# Substitutions in a minibinder against the bacterial chaperone Skp

Target, the molecular chaperone Skp: MTKHIWSVVALSALAFTTAPAQMKIGHFNSTSVIKLMPEAQDAQRQLDQLVADWQKTINQMQDEWKKKFEEYDKKKLIMTDQRRAETEKELRELDQKMNDFRQQKFGQNGEMFSKQSELMKPVQDKIFKAVQDVAREEGYDYVFDKSGEILLMYSNEKHDLTQKIVDRLKLALPSTTTPERRN

Starting binder: MTKEERFYATVRLIQKTKQRIERIDKAIAAVEAKGPGEPGEAILALLRAERAAYKEQLQAEYAEFDRILS

Backbone model:
């Protein structure tokens, strides 16, 4: 399936080679820009903490289930049929609670996704605005994000806007902070 | 790789894939806002194909996630 989608992408890339001389096309790497943004780093830290907290809760439920199962398994030969059925029901209910929690937090419409979207929206809006501003100032008609799956057989580095977008966002460059401790 | 390491790696992959789909949706909206035109229509076709590819990738990542949790 995915191999056939690559054929569609390659055909679309060929269309860009036929653009009029008046069409100006640029590109940038959004992954490189995002890695430098403090807001994106903060958002990821918050998401990592939430995920760690939710996994801790799942682990506690798993431990509770295991303890209850071990007690059940140890005593089942001396239980009445009614007590055995009740305990088995409790084990099933605890398993269902764990599955419900996983879906609530990590499912397709779960809290991880909604929280990620909430935290990353201002980051993505800021990048989007910076791209728009740079494109307008430099006269670009289209700017592609080359961190995607688009197959670019050639891209002119003259039109790589990554550094201009980094500069526009006033992100720190590694070489500007290193020599202060030289002796 | 440990089960815990696989869990967090898969969470990061899902997060990354969802973010890419959201960026593609913004790009589609931006191209649509420029109005009709032949370069825009070809670009929209590319973006929609890329979006579909990432949606398939996301389903595969959720399938792996389910295997880790089972």
């Amino acid at each position: 399936m995915t191999k056939h989608i690559w054929s569609v992408v390659a055909l679309s890339a060929l269309a860009f080679t036929t653009a009029p001389a008046q069409m100006k096309i640029g590109h940038f790497n959004s992954t490189s820009v995002i890695k430098l943004m403090p807001e994106a780093q903060d958002a990821q830290r918050q998401l990592d903490q939430l995920v760690a907290d939710w996994q801790k809760t799942i682990n506690q439920m798993q431990d509770e289930w295991k303890k209850k199962f071990e007690e059940y398994d140890k005593k089942k030969l001396i239980m009445t049929d009614q007590r055995r059925a009740e305990t088995e029901k409790e084990l099933r209910e605890l398993d269902q609670k764990m599955n419900d929690f996983r879906q609530q937090k990590f499912g397709q419409n779960g809290e991880m996704f909604s929280k990620q979207s909430e935290l990353m929206k201002p980051v993505q809006d800021k990048i989007f605005k910076a791209v728009q501003d740079v494109a307008r100032e430099e006269g670009y008609d289209y700017v592609f994000d080359k961190s995607g799956e688009i197959l670019l057989m050639y891209s002119n580095e003259k039109h790589d806007l990554t550094q201009k977008i980094v500069d526009r966002l006033k992100l720190a460059l590694p070489s500007t902070t290193t020599p202060e401790r030289r002796n | 790789m440990t089960k815990e390491e696989r869990f967090y790696a898969t969470v990061r992959l899902i997060q990354k894939t969802k973010q890419r789909i959201e960026r593609i949706d913004k790009a589609i909206a931006a191209v649509e806002a420029k109005g009709p035109g032949e370069p825009g229509e070809a670009i929209l076709a590319l973006l929609r194909a890329e979006r579909a590819a990432y949606k398939e990738q996301l389903q595969a990542e959720y399938a792996e996630f389910d295997r880790i949790l089972s």

Every structure and every effect on binding described here is computed rather than measured.

1. The first mutant carries p.Ile43Val in the binder's second helix, and it appears to leave predicted binding unaffected. Ile43 rests against target Tyr142 and Phe144, while the shorter valine keeps only Tyr142. The Phe144 contact therefore looks dispensable. The starting binder remains the running best.

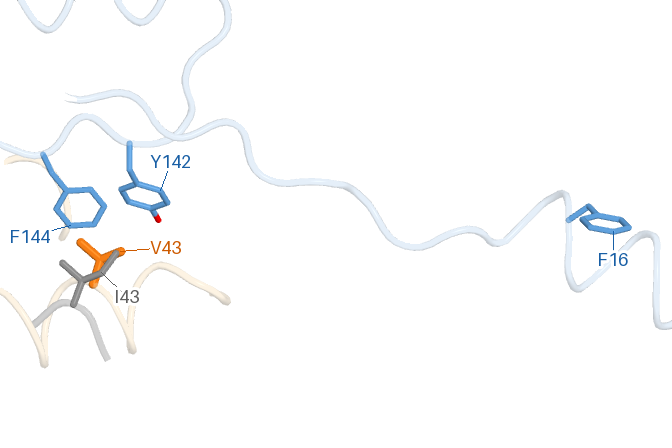
Binder p.Ile43Val near target Tyr142 and Phe144, with the old side chain gray, the new one orange and target residues blue. The close-ups each come from a single predicted structure, whose polar contacts are dashed; some don't hold up in repeat predictions, and the text doesn't count them.

2. For p.Gln15Asn, in the first helix, the predicted call is worse. Gln15 hydrogen-bonds to target Gln44 and, through its own backbone, to target Gln116. Asparagine still touches Gln116 but loses those bonds, which suggests that an amide one methylene shorter cannot fill this site.

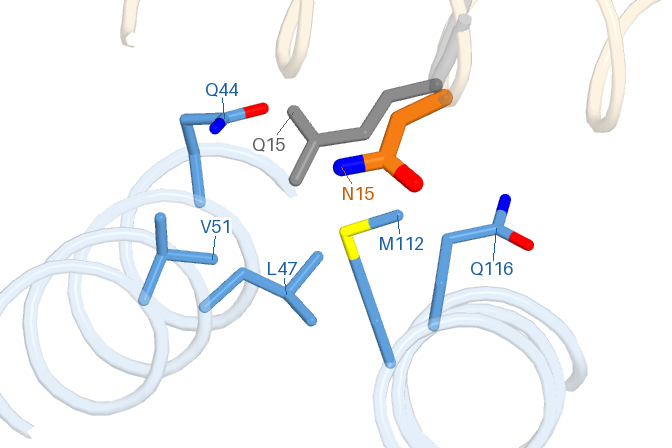
Binder p.Gln15Asn beside target Gln44, Met112 and Gln116.

3. Should p.Phe7His and p.Glu50Phe be adopted together, the target is expected to be held more weakly. His7 keeps target Phe106 but gives up Val51 and Gln55. Phe50 trades a hydrogen bond to the backbone of target Glu149 for packing against Glu149 and Ile150. Either substitution could be responsible, and neither is kept.

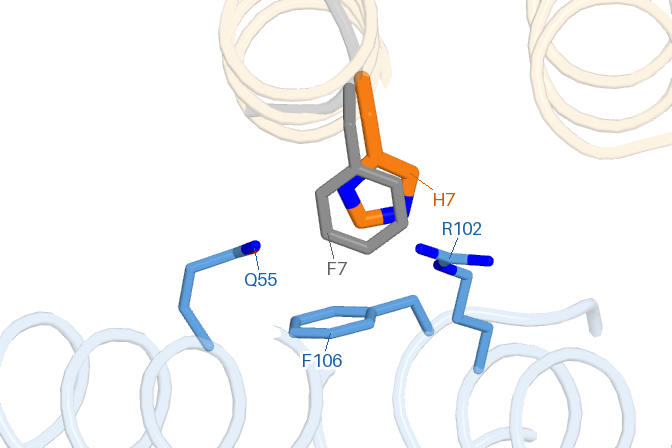
Binder p.Phe7His near target Gln55, Arg102 and Phe106, with the old binder laid onto the new pose.

4. Against the running best, the predicted outcome for p.Lys18Gln is a gain. Lys18, in the first helix, touches target Phe113 and bonds to the backbone of Gln108. Glutamine lies against target Phe113 and Gln116, hydrogen-bonding to Ser117 and the Phe113 backbone. An amide both donates and accepts hydrogen bonds, which may suit this target helix, although the whole pose also shifts. Gln18 is carried forward.

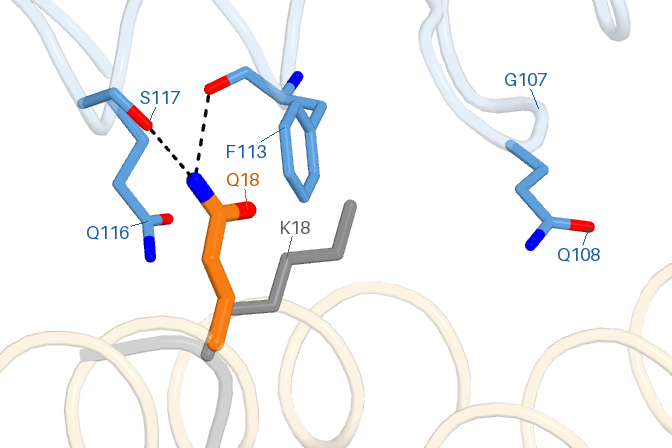
Binder p.Lys18Gln among target Gln108, Phe113, Gln116 and Ser117.

5. Combining p.Pro39Ile with p.Phe65Tyr greatly weakens predicted binding. Both sit in the second helix. Ile39 meets target Met23 and Tyr142 just as proline does. Phe65 nestles against target Arg102, Gln103, Phe106 and Gly107, whereas tyrosine packs only against Phe106 and Gly107 and bonds to the Arg102 and Gly107 backbones. Position 65 is the likelier culprit, but this mutant cannot separate the substitutions.

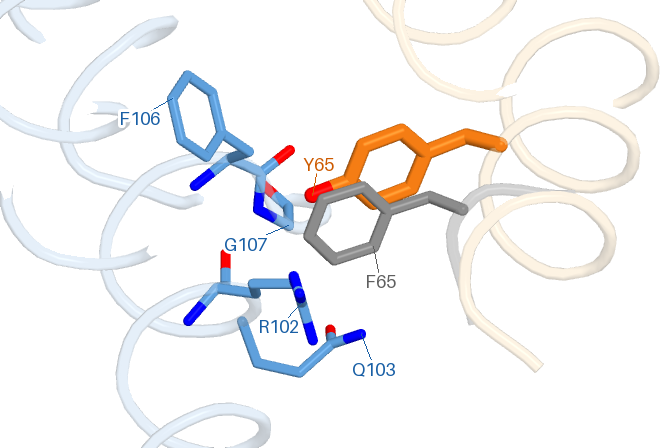
Binder p.Phe65Tyr in the double mutant, with target Arg102, Gln103, Phe106 and Gly107.

6. Modeled here is p.Arg20Tyr, which appears to leave binding unchanged. In the running best, Arg20 only grazes target Asp145, Ser147 and Glu149, and tyrosine merely brushes Ser147. There seems to be little to lose and nothing for the ring to settle on. Arg20 stays.

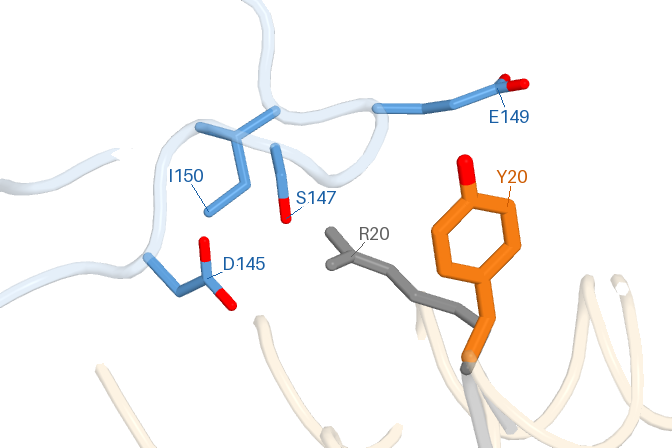
Binder p.Arg20Tyr near target Asp145, Ser147 and Glu149.

7. For p.Gly40Phe, the prediction comes out worse. The backbone of binder Gly40 hydrogen-bonds to target Tyr142. Phenylalanine loses that bond and makes hardly any contact in return, so its bulk probably prevents the close approach that glycine allows.

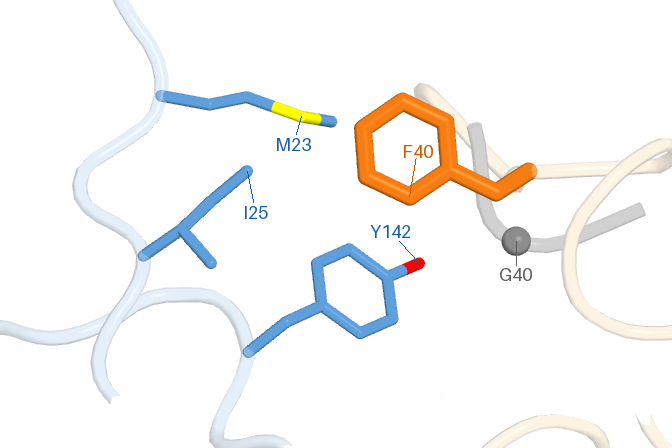
Binder p.Gly40Phe beside target Met23, Ile25 and Tyr142.

8. With p.Lys26Arg, the target is expected to be held about as tightly. Both side chains reach from the first helix to form a salt bridge with target Asp125 and lean on Phe128. Arginine also engages target Gln124, with no evident net benefit, so the running best is unchanged.

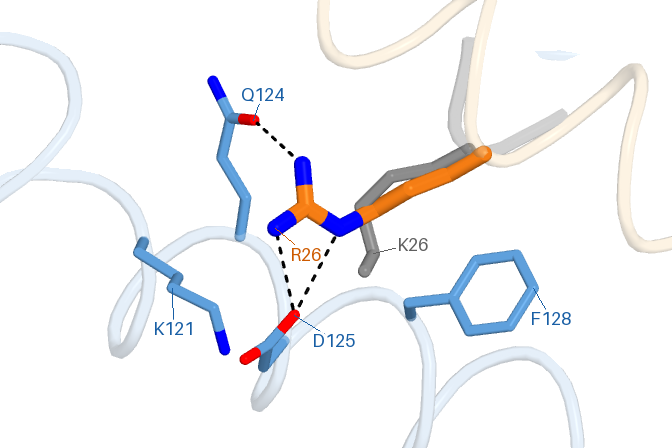
Binder p.Lys26Arg with target Gln124, Asp125 and Phe128.

9. The computed outcome for p.Phe7Asp, relative to the running best, is a large loss. The Phe7 ring lies against target Arg102 and Phe106, while aspartate leaves both and scarcely reaches Gln55. A short, charged side chain is costly to remove from water and presumably cannot replace the ring's nonpolar surface.

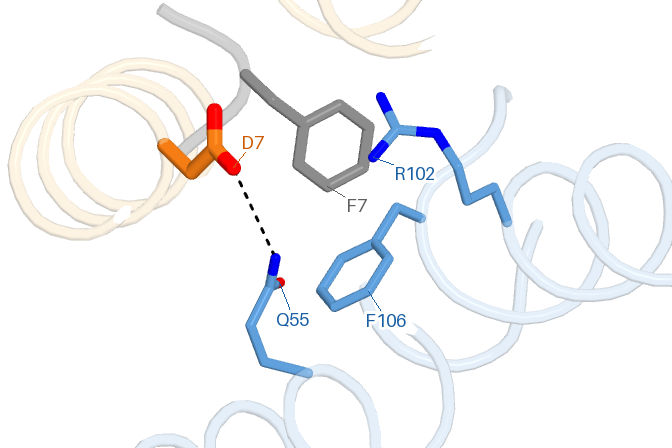
Binder p.Phe7Asp near target Gln55, Arg102 and Phe106.

10. On its own, p.Phe65Tyr sharply weakens predicted binding, enough to account for the result of mutant 5. Tyrosine again bonds to the backbone of target Arg102 but stops packing against Arg102 and Gln103. Accommodating the hydroxyl likely displaces the ring, a reminder that a new hydrogen bond need not pay for lost packing.

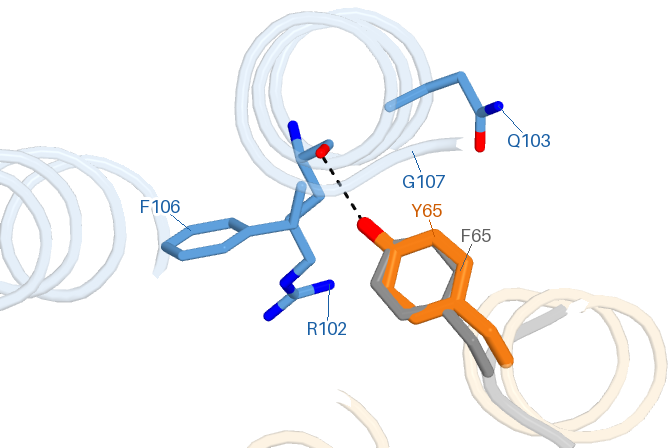
Binder p.Phe65Tyr alone, with target Arg102, Gln103, Phe106 and Gly107.

11. This mutant models p.Arg23Asn, and binding appears unaffected. Arg23 rests on target Gln124, which the shorter asparagine only skims. The arginine therefore seems to contribute little overall in this pose, and the substitution is not adopted.

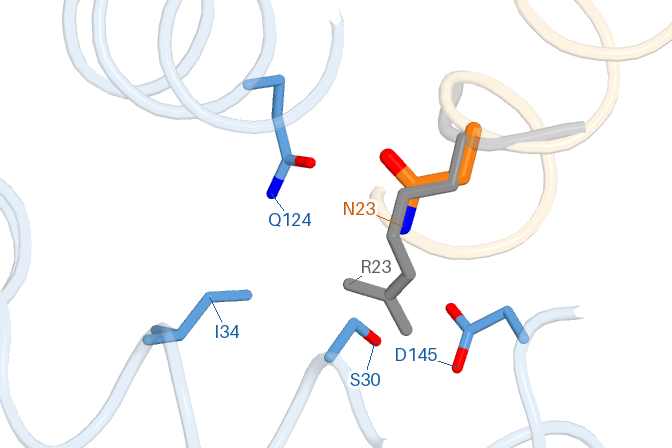
Binder p.Arg23Asn near target Ser30, Ile34, Gln124 and Asp145.

12. For p.Ile14Tyr with p.Gln15Ser, the predicted call is worse. Binder Ile14 and Gln15 both contact target Met112, and neither replacement does. Tyr14 bonds to the backbone of target Phe106, while Ser15 hydrogen-bonds to target Gln116 without packing against it. Lost packing is a plausible cause, though it cannot be pinned on either position here.

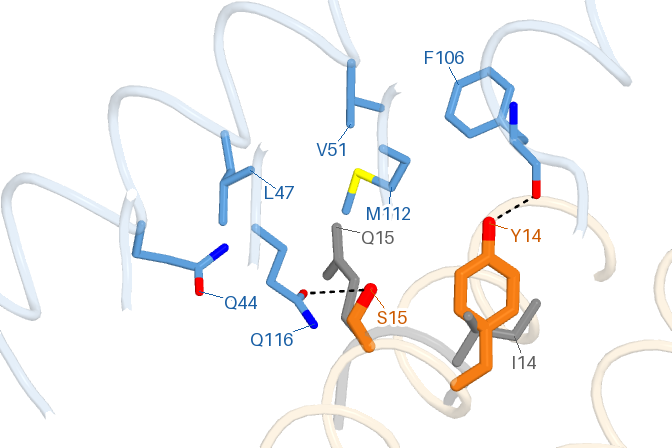
Binder p.Ile14Tyr and p.Gln15Ser with target Phe106, Met112 and Gln116.

13. Should p.Lys26Tyr be adopted, the target is predicted to be held more tightly. The salt bridge to target Asp125 becomes a hydrogen bond, and the ring spreads across Gln124, Asp125 and Phe128. A broad aromatic face with a polar tip seems to suit this patch better than a flexible cation. Tyr26 joins Gln18 in the running best.

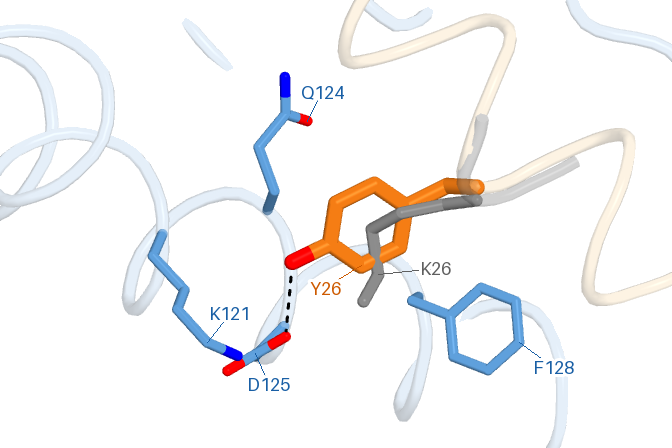
Binder p.Lys26Tyr with target Lys121, Gln124, Asp125 and Phe128.

14. Compared with the running best, p.Leu47Lys is a predicted wash. Leu47, in the second helix, has no lasting contact with Skp, and lysine only just reaches target Ile150. The position looks peripheral, and leucine stays.

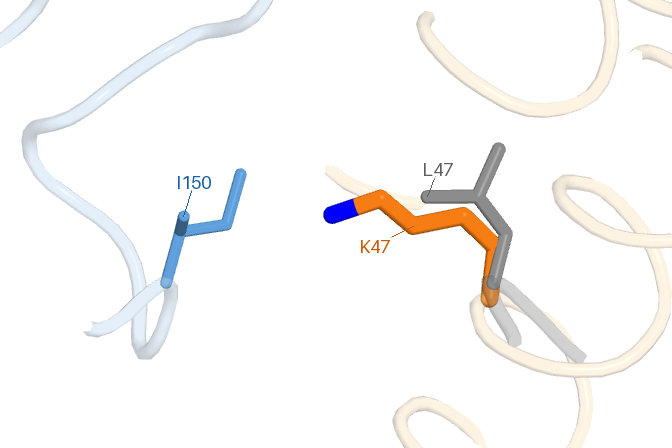
Binder p.Leu47Lys near target Ile150.

15. Pairing p.Arg23Met with p.Gln59Ser improves predicted binding. Arg23 now only hovers near target residues such as Ile34, Gln124 and Asp145, whereas methionine settles against Gln124. Binder position 59 hardly touches target Gln108 before or after. That hints at a benefit from uncharged packing at 23, but neither substitution is tested alone, and binder Phe7 and Val11 also pick up target Val51. Both substitutions are carried forward.

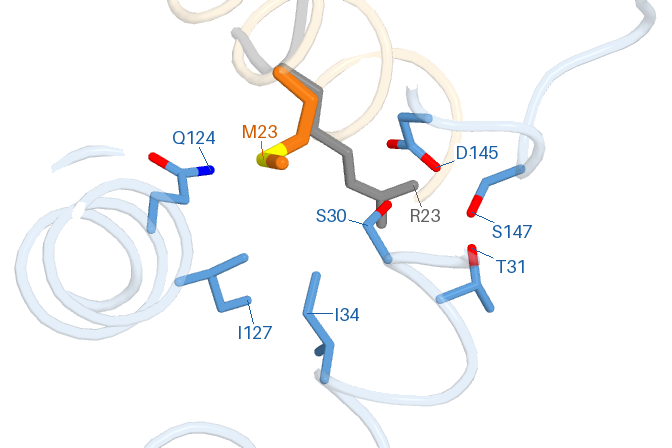
Binder p.Arg23Met among target Ile34, Gln124, Ile127 and Asp145.

16. Here p.Gln15Ser is modeled alone, and it appears to impair binding. Serine hydrogen-bonds to target Gln116 but loses the packing there and the bond to target Gln44. Like the asparagine in mutant 2, it is polar but shorter, so glutamine's reach is probably what counts.

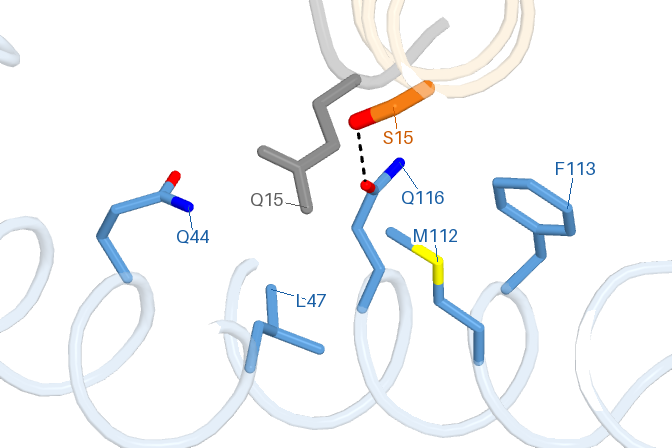
Binder p.Gln15Ser beside target Gln44, Met112 and Gln116.

17. For p.Arg20Glu, the prediction is no real difference. Arg20 now forms a salt bridge with target Asp145 and lies along Ser147 and Gly148, while glutamate makes only glancing contact. The contacts do not explain why reversing the charge is tolerated. Arg20 is retained.

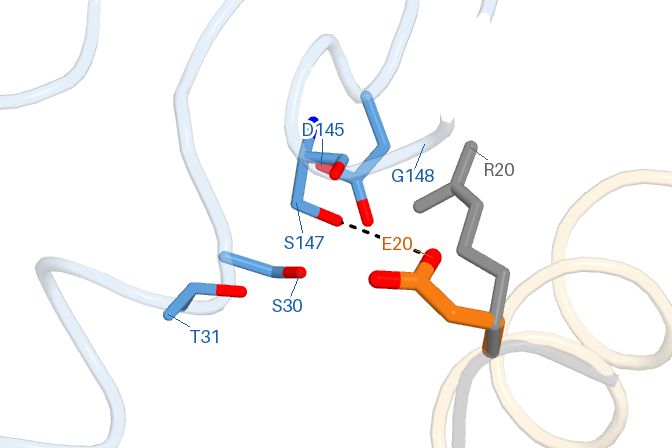
Binder p.Arg20Glu near target Thr31, Asp145, Ser147 and Gly148.

18. With p.Tyr26Arg, the target is expected to be held more weakly. Arginine still covers target Gln124, Asp125 and Phe128 and forms a salt bridge with Asp125, but it brings a positive charge close to target Lys121. Repulsion, loss of the ring or both may explain the drop, consistent with arginine only matching lysine in mutant 8.

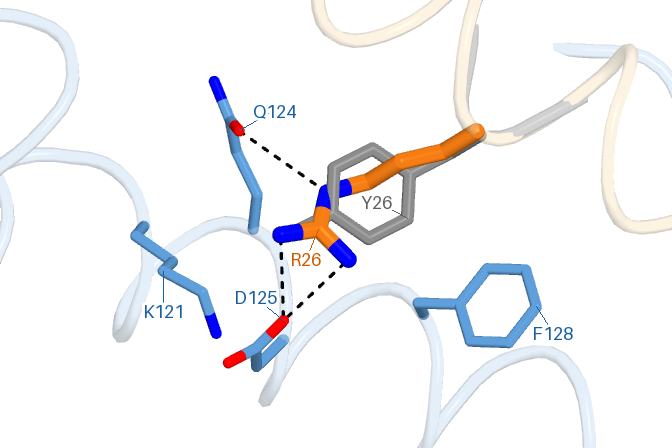
Binder p.Tyr26Arg with target Lys121, Gln124, Asp125 and Phe128.

The best design overall is mutant 15, which carries p.Lys18Gln, p.Arg23Met, p.Lys26Tyr and p.Gln59Ser. Its predicted binding is far better than the starting binder's, and its interface is modeled with confidence.

Final binder: MTKEERFYATVRLIQKTQQRIEMIDYAIAAVEAKGPGEPGEAILALLRAERAAYKEQLSAEYAEFDRILS

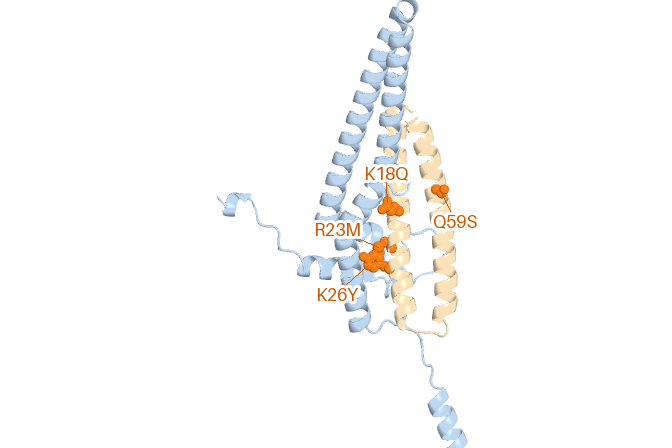
The final complex, with Skp pale blue, the binder pale orange and side chains that differ from the start shown as orange spheres.

Against Skp, the predictions favor aromatic packing at binder positions 7, 26 and 65. Binder Phe7 and Phe65 both meet target Phe106, and aspartate at 7 or even tyrosine at 65 brings a large predicted loss. At binder position 26, tyrosine is preferred to lysine or arginine for covering target Gln124, Asp125 and Phe128.

Along the binder's first helix, they favor long, neutral amides: Gln15 reaching target Gln44 and Gln116, and Gln18 bonding to target Phe113 and Ser117. In the second helix, Gly40 is preferred to a bulky ring beside target Tyr142. Binder Met23 and Ser59 are supported only as a pair, while positions 20, 43 and 47 tolerate the substitutions tried.

The predictions argue against shortening binder Gln15, crowding position 40 or giving up aromatic packing for an extra hydrogen bond or salt bridge.